# A nanobody against a bacterial DUF1048 domain-containing protein

Target sequence: MNGKREWRSLEKRAKVLPHDYKVAYDEIKQYIWKSSGVSTIDVFKFLLDMFEEGAASNKKVLDITGSDVAAFCDELVRGEQSYFEDCRKKLNKNIAKKLDK

Starting nanobody, numbered sequentially along the chain: QVQLQESGGGLVQAGGSLRLSCAASGGISRIVAIAWFRQAPGKAREFAAGIRRFPRSTDYEDSVKGRFTISRDNAKNTMYLQMNSLKPEDTAVYYCAATTAPFVDDPGDPSSYNYWGKGTQVTVSS

Folding the sequences together gives this model.
Amino acid sequence: MNGKREWRSLEKRAKVLPHDYKVAYDEIKQYIWKSSGVSTIDVFKFLLDMFEEGAASNKKVLDITGSDVAAFCDELVRGEQSYFEDCRKKLNKNIAKKLDK
Amino acid sequence: QVQLQESGGGLVQAGGSLRLSCAASGGISRIVAIAWFRQAPGKAREFAAGIRRFPRSTDYEDSVKGRFTISRDNAKNTMYLQMNSLKPEDTAVYYCAATTAPFVDDPGDPSSYNYWGKGTQVTVSS
């Protein structure tokens, strides 16, 4: 899978967002990259889906995120953290089981 | 696709408590809202309680406010409905519902939700 092509596609979508949405997208991207360690493209696909639909519906950015944008970001990445946590548990369980003598 | 499995229903005397569980699996990162609906015999399906994620909020139908508490365990991908001070009028099949639509403007409308569990019976005796 070539993540560079998918990231470029997302950046093209972000570029044509209305100004306030583009500003928010860029700040959120920087925050998630620095704070969560989660870099999966699916989180940003979901974010763009919401922002594009919100813009098309004449919602304001803060109508989507609420005033605590950091809490919005934490909620957005939480689903991915659950998936990765399950993967981590499976790895530990499988190793322990396979090395049991 | 999102799959929902309810559990925790049963028979209880008035004044008692139950905790319902809704386990979610499949595509769950895209769930925007998840809720409990209930349907008594011969009645329409009614909203009881729900969680919206963006922005985060909880919503309760007036008749259950203060008695029911919705919560979730993110590690287990499970939503709970703690039902206290149960009344015979709370007797219903309780359904877990979810949506991946980007927004939910009316969390109390069943048409807002596109994934449904099979339901769990709650019966409150006098």

All structures and binding effects here are computed estimates and would need to be confirmed by experiment.

## The CDR loops and target M50

Following F54L+P55I+F103L, the target was predicted to be bound far worse than by the running best, then the starting nanobody. In CDR2, F54 had sat among the target's hydrophobic F46, M50, F72 and L76, and P55 against target I64 and G66. CDR3's F103 had covered target M50, E53, G54, K59 and I64. The mutant had no reliable pose, so its contacts could not explain the loss.

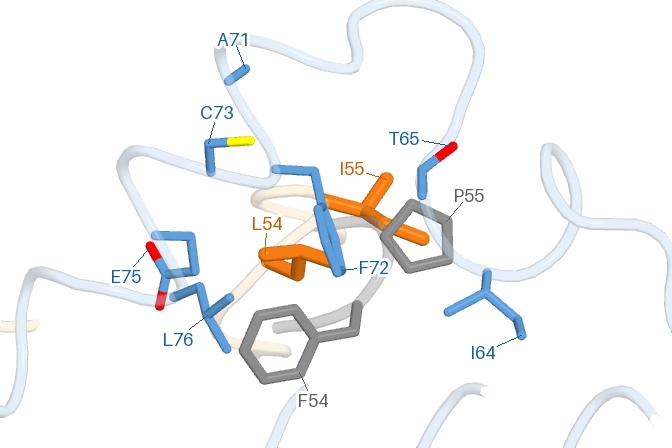
F54L and P55I laid onto the earlier pose near target I64, F72, E75 and L76, with old side chains gray, new ones orange and target residues blue. Only one of the repeated predictions is pictured each time, with dashes for its possible hydrogen bonds; the text goes by what most predictions agree on, which may be fewer bonds.

S29F+F103V seemed to enhance affinity in the model and became the running best. In CDR1, S29 had touched only target G79, whereas F29 also reached D42, V43, F46 and E80. The smaller V103 kept target E53 and K59, and neighbouring P102 gained target D49 and M50. The added ring plausibly buried more surface, though neither substitution was tested alone.

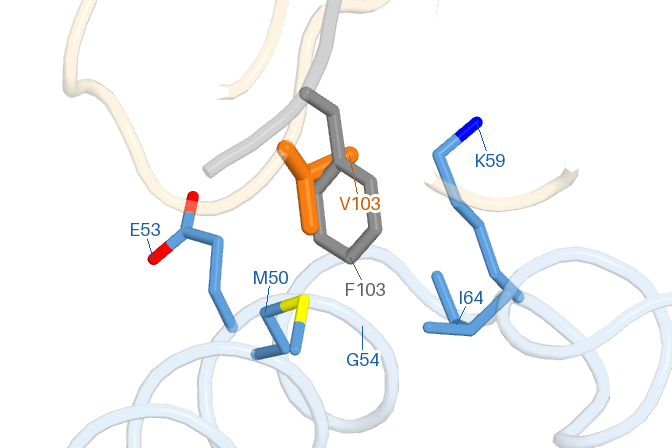
F103V beside target M50, E53, G54, K59 and I64.

## The rim near target S82 and D86

With the running best as the baseline, I28T+T58I kept predicted affinity about level and was not carried forward. Neither position 28 in CDR1 nor position 58 in CDR2 held a steady contact before or after, consistent with the lack of effect.

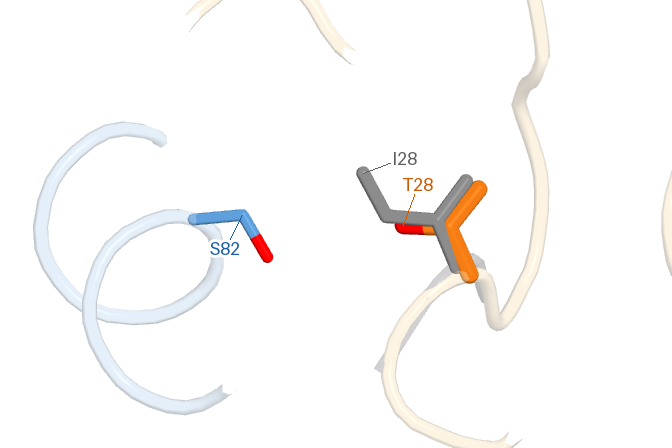
I28T near target S82.

Following I28T+R56S+P107V, the target was expected to be bound better, and this mutant became the running best. This time T28 hydrogen-bonded to target S82 and D86, which isoleucine's side chain cannot do, and F29 gained target Y83. Positions 56 (CDR2) and 107 (CDR3) had no steady contact in either the running best or the mutant. Since T28 had formed no such bonds in the previous mutant, the accompanying substitutions may have helped indirectly.

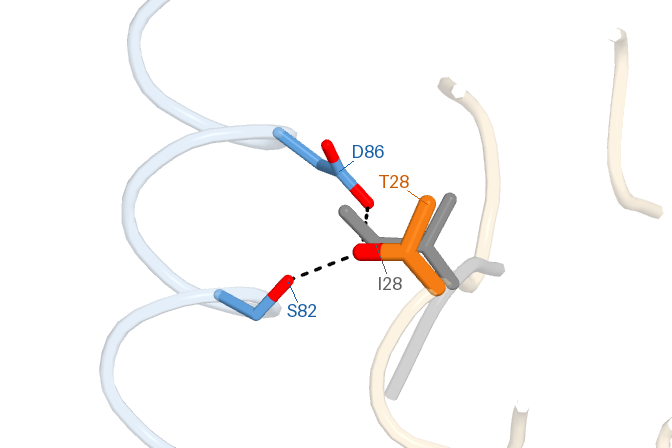
I28T with target S82 and D86.

## Target D49, E53 and E75

R30L+P102V seemed to diminish predicted affinity sharply. CDR1's R30 had rested on target F46 and formed a salt bridge with D49; the uncharged L30 kept neither. V102 retained proline's contacts with target D49, M50 and E53 and added F46, but F29 lost target D42 and Y83. The missing charge pair was one likely cost.

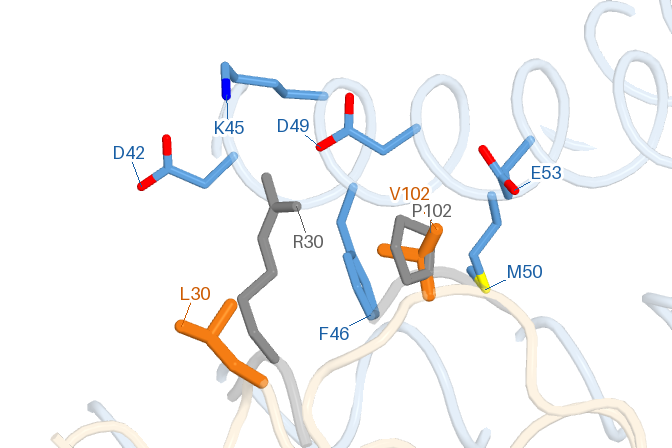
P102V and R30L near target F46, D49, M50 and E53.

Against the running best, F54L+V103S greatly lowered computed affinity. L54 touched the same target residues as F54, though leucine offers less surface than an aromatic ring. S103 hydrogen-bonded to target E53 but gave up valine's packing against K59 and I64. Binder P55 moved from target I64 to T65, and framework N74 lost its hydrogen bond to target R78. The new polar bonds apparently could not make up for these losses.

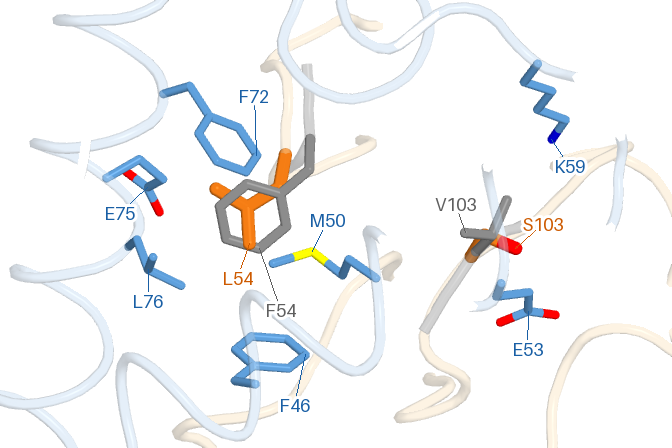
F54L and V103S with target F46, M50, E53, K59, F72 and L76.

Following G27S+R53K+D105F, the target was predicted to be bound far worse than by the running best. CDR2's R53 had held target E75 through both a salt bridge and a hydrogen bond to its backbone; K53 kept the bridge but not the bond. In CDR3, F105 merely leaned on target K59, where aspartate had paired with its charge. CDR1's S27 lost glycine's faint contact with target D86, and F29 came away from target D42, V43 and F46. Any of these losses could have contributed.

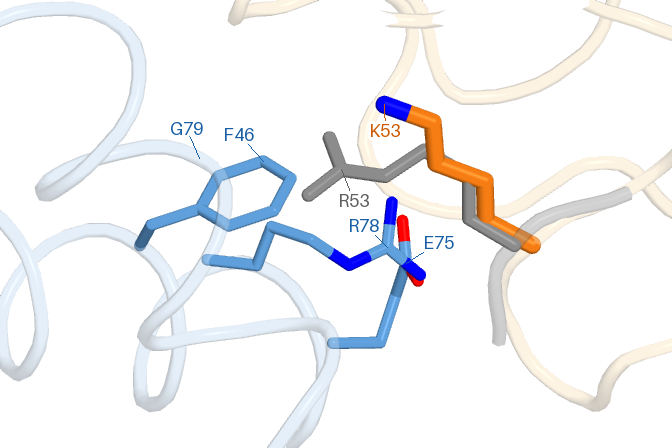
R53K beside target E75, R78 and G79.

R53I+P55S also seemed to diminish affinity greatly in the model. I53 still lay against target E75 but could offer neither charge nor a side-chain hydrogen bond. S55 only grazed target D63 through G66, where proline had packed against I64 and G66. F29 again lost target D42, V43 and F46, hinting that R53 helped position the neighbouring loop.

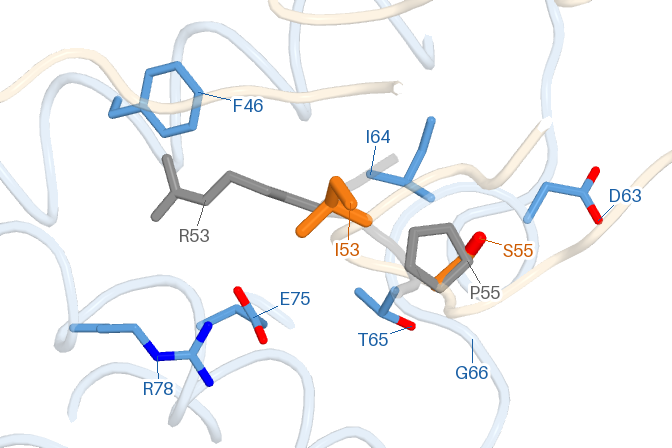
R53I and P55S near target I64, G66, E75 and R78.

## The patches around target F46

With the running best as the baseline, T28S+F54L lowered predicted affinity by a wide margin. S28 kept a hydroxyl yet only brushed target D86, without threonine's hydrogen bonds, and framework N77 lost its bond to target S82. Threonine's methyl group may have helped orient the hydroxyl. L54 again kept the same partners, so contacts alone did not reveal its share of the loss.

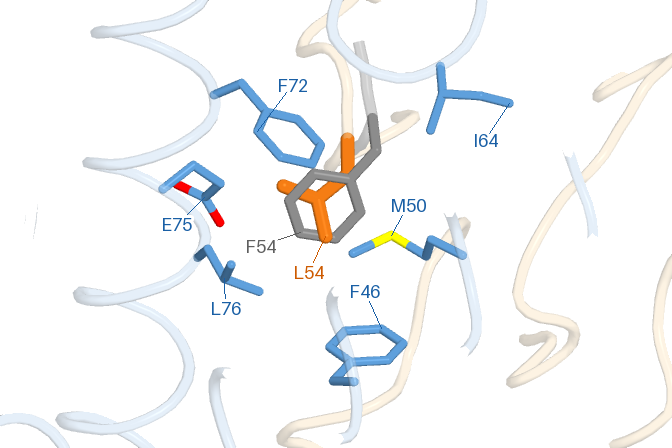
F54L among target F46, M50, F72, E75 and L76.

Following F29I+V103K, modelled binding was far worse than for the running best, and the nanobody took a different pose. I29 left the patch around target F46 for M50, E53, K59 and I64, largely V103's former site, while K103 ended up at target S82. Losing the ring may have loosened CDR1, and a lysine in the old pose would have faced target K59's like charge.

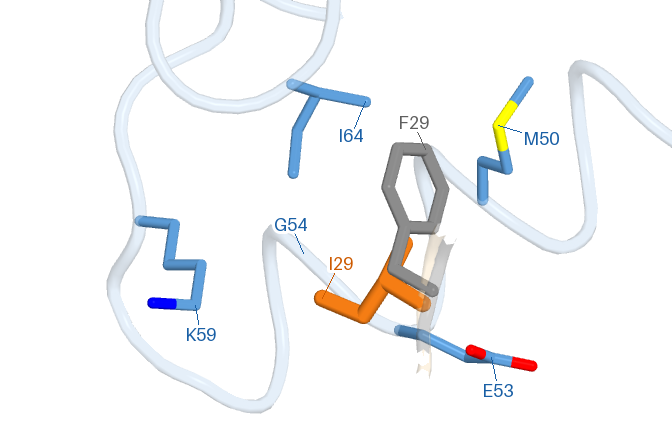
F29I with target M50, E53, K59 and I64, the old binder laid onto the new pose.

F29G+F54L seemed to cut predicted affinity steeply. With no side chain, G29 kept only a faint contact with target G79. Binder L54 and V32 both lost target F46, and R30 switched its salt bridge from target D49 to E80. Removing both rings probably left F46 poorly covered.

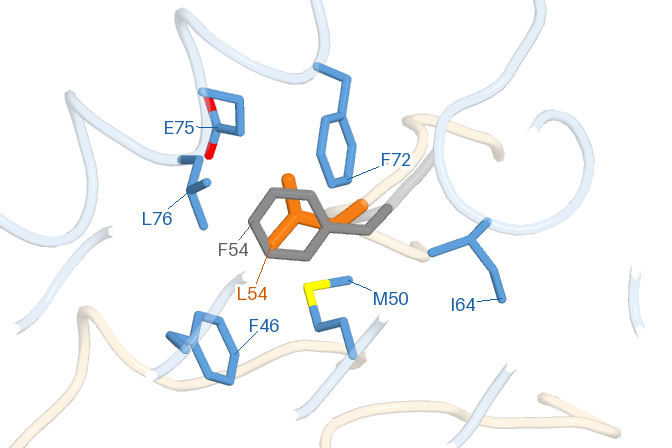
F54L with target F46, M50, F72 and L76.

Relative to the running best, F54I+P55R+P102F lowered computed affinity, and the pose changed. I54 moved to target D42, E80 and Y83. R55 left target I64 and G66 to touch F84 and form a salt bridge with D42. F102 left target D49 and E53 for the very site F54 had filled, suggesting that this hydrophobic patch favored an aromatic ring, even one from another loop.

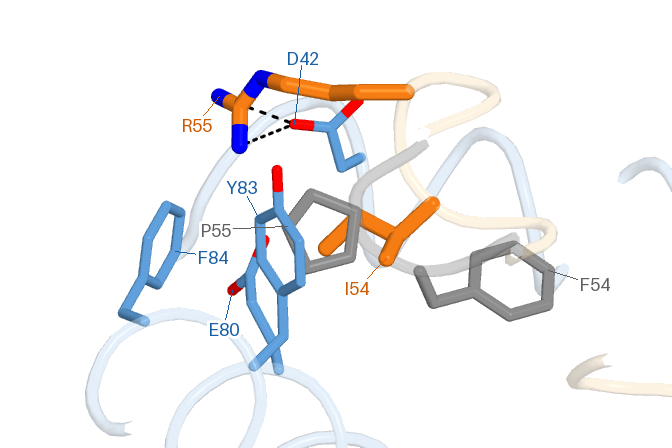
F54I and P55R with target D42, E80, Y83 and F84, the old binder laid onto the new pose.

## The flanks of CDR1 and CDR3

Following T28I+P102D, the target was expected to be bound far worse than by the running best. No pose could be assigned with confidence, so any explanation remained an inference. Isoleucine removed the hydroxyl that had bonded to target S82 and D86, and aspartate would have put a negative charge between the target's acidic D49 and E53.

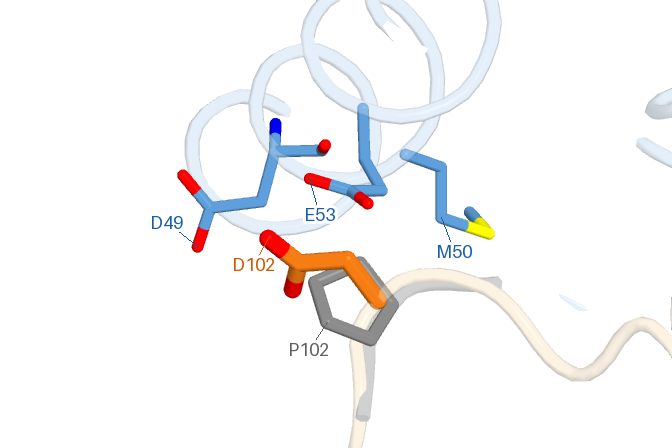
P102D laid onto the earlier pose beside target D49, M50 and E53.

R30Q+F54L seemed to diminish affinity severely in the model. Q30 still rested on target F46 but, being neutral, lost the salt bridge with D49. L54 kept its partners, yet the pose shifted: F29 lost target Y83, P55 lost target I64, and N77 lost its bond to target S82. As with R30L, the missing charge offered a plausible partial explanation.

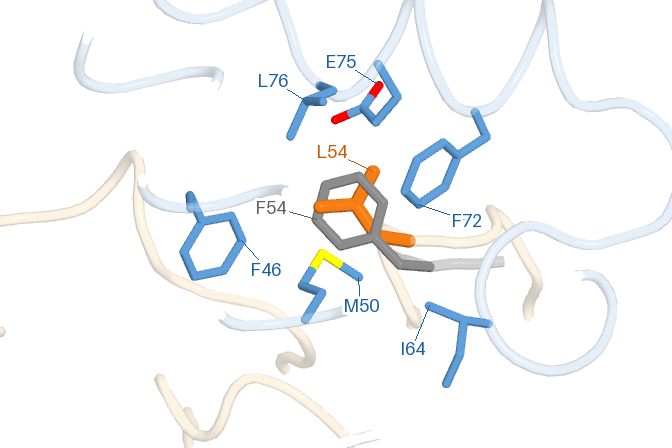
F54L beside target F46, M50, I64, F72 and L76.

Measured against the running best, G26N+T28S+F54I greatly lowered predicted affinity and gave a different pose. In CDR1, G26 had skimmed target D86 and T28 had bonded to S82 and D86; neither replacement held a steady contact. I54 touched only target F46 and E80. As before, the β-branched isoleucine did not stay in the site phenylalanine had occupied.

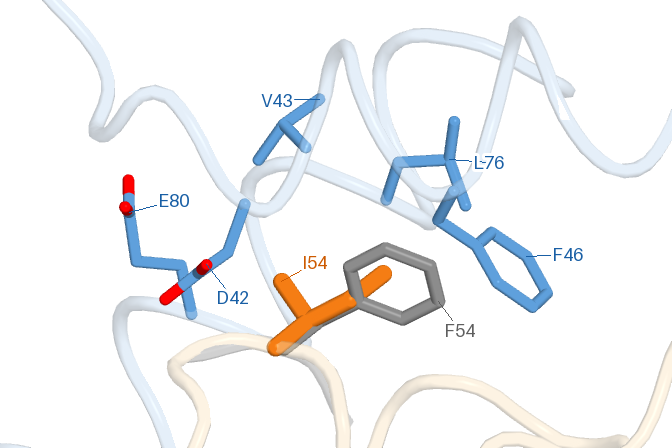
F54I near target F46, L76 and E80, the old binder laid onto the new pose.

Following I31L+A101S+P102V, the target was predicted to be bound worse than by the running best. CDR1's position 31 made no steady contact either way. In CDR3, S101 gained a hydrogen bond to target E53 where alanine had held no contact. V102 formed a backbone hydrogen bond with E53 and traded target D49 for I64. Meanwhile V103 lost target I64, and N74 lost its bond to target R78. Replacing the rigid proline may have disturbed the loop more than the new bonds repaid.

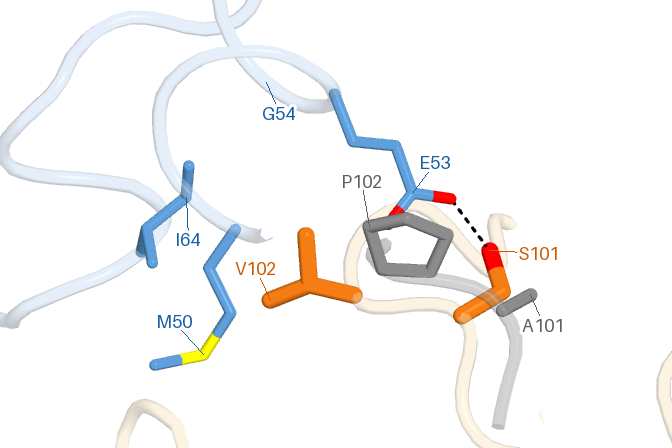
P102V and A101S with target M50, E53, G54 and I64, the old binder laid onto the new pose.

## The whole interface

The best design overall carried I28T+S29F+R56S+F103V+P107V. It was predicted to bind far better than the starting nanobody, with moderate confidence in the modelled interface.

Final sequence: QVQLQESGGGLVQAGGSLRLSCAASGGTFRIVAIAWFRQAPGKAREFAAGIRRFPSSTDYEDSVKGRFTISRDNAKNTMYLQMNSLKPEDTAVYYCAATTAPVVDDVGDPSSYNYWGKGTQVTVSS

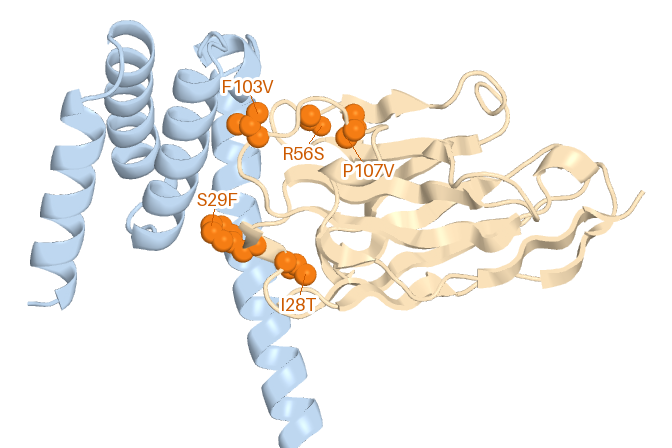
The final complex, with the target pale blue, the binder pale orange and side chains that differ from the start as orange spheres.

Every mutant combined substitutions, so preferences at single positions remained inferences. The predictions favored aromatic rings at binder positions 29 and 54, both touching target F46, with F29 extending to V43 and Y83 and F54 to M50, F72 and L76. They also favored arginine at 30 for target D49, arginine at 53 for target E75, aspartate at 105 for target K59, and threonine at 28 for target S82 and D86. Compact nonpolar residues suited the rest: P55 against target I64 and G66, P102 against M50, and V103 against E53 and K59.

The predictions disfavored mutants that replaced either ring with a smaller side chain, removed those salt bridges, placed an acid at 102, or exchanged packing near target E53 for extra hydrogen bonds.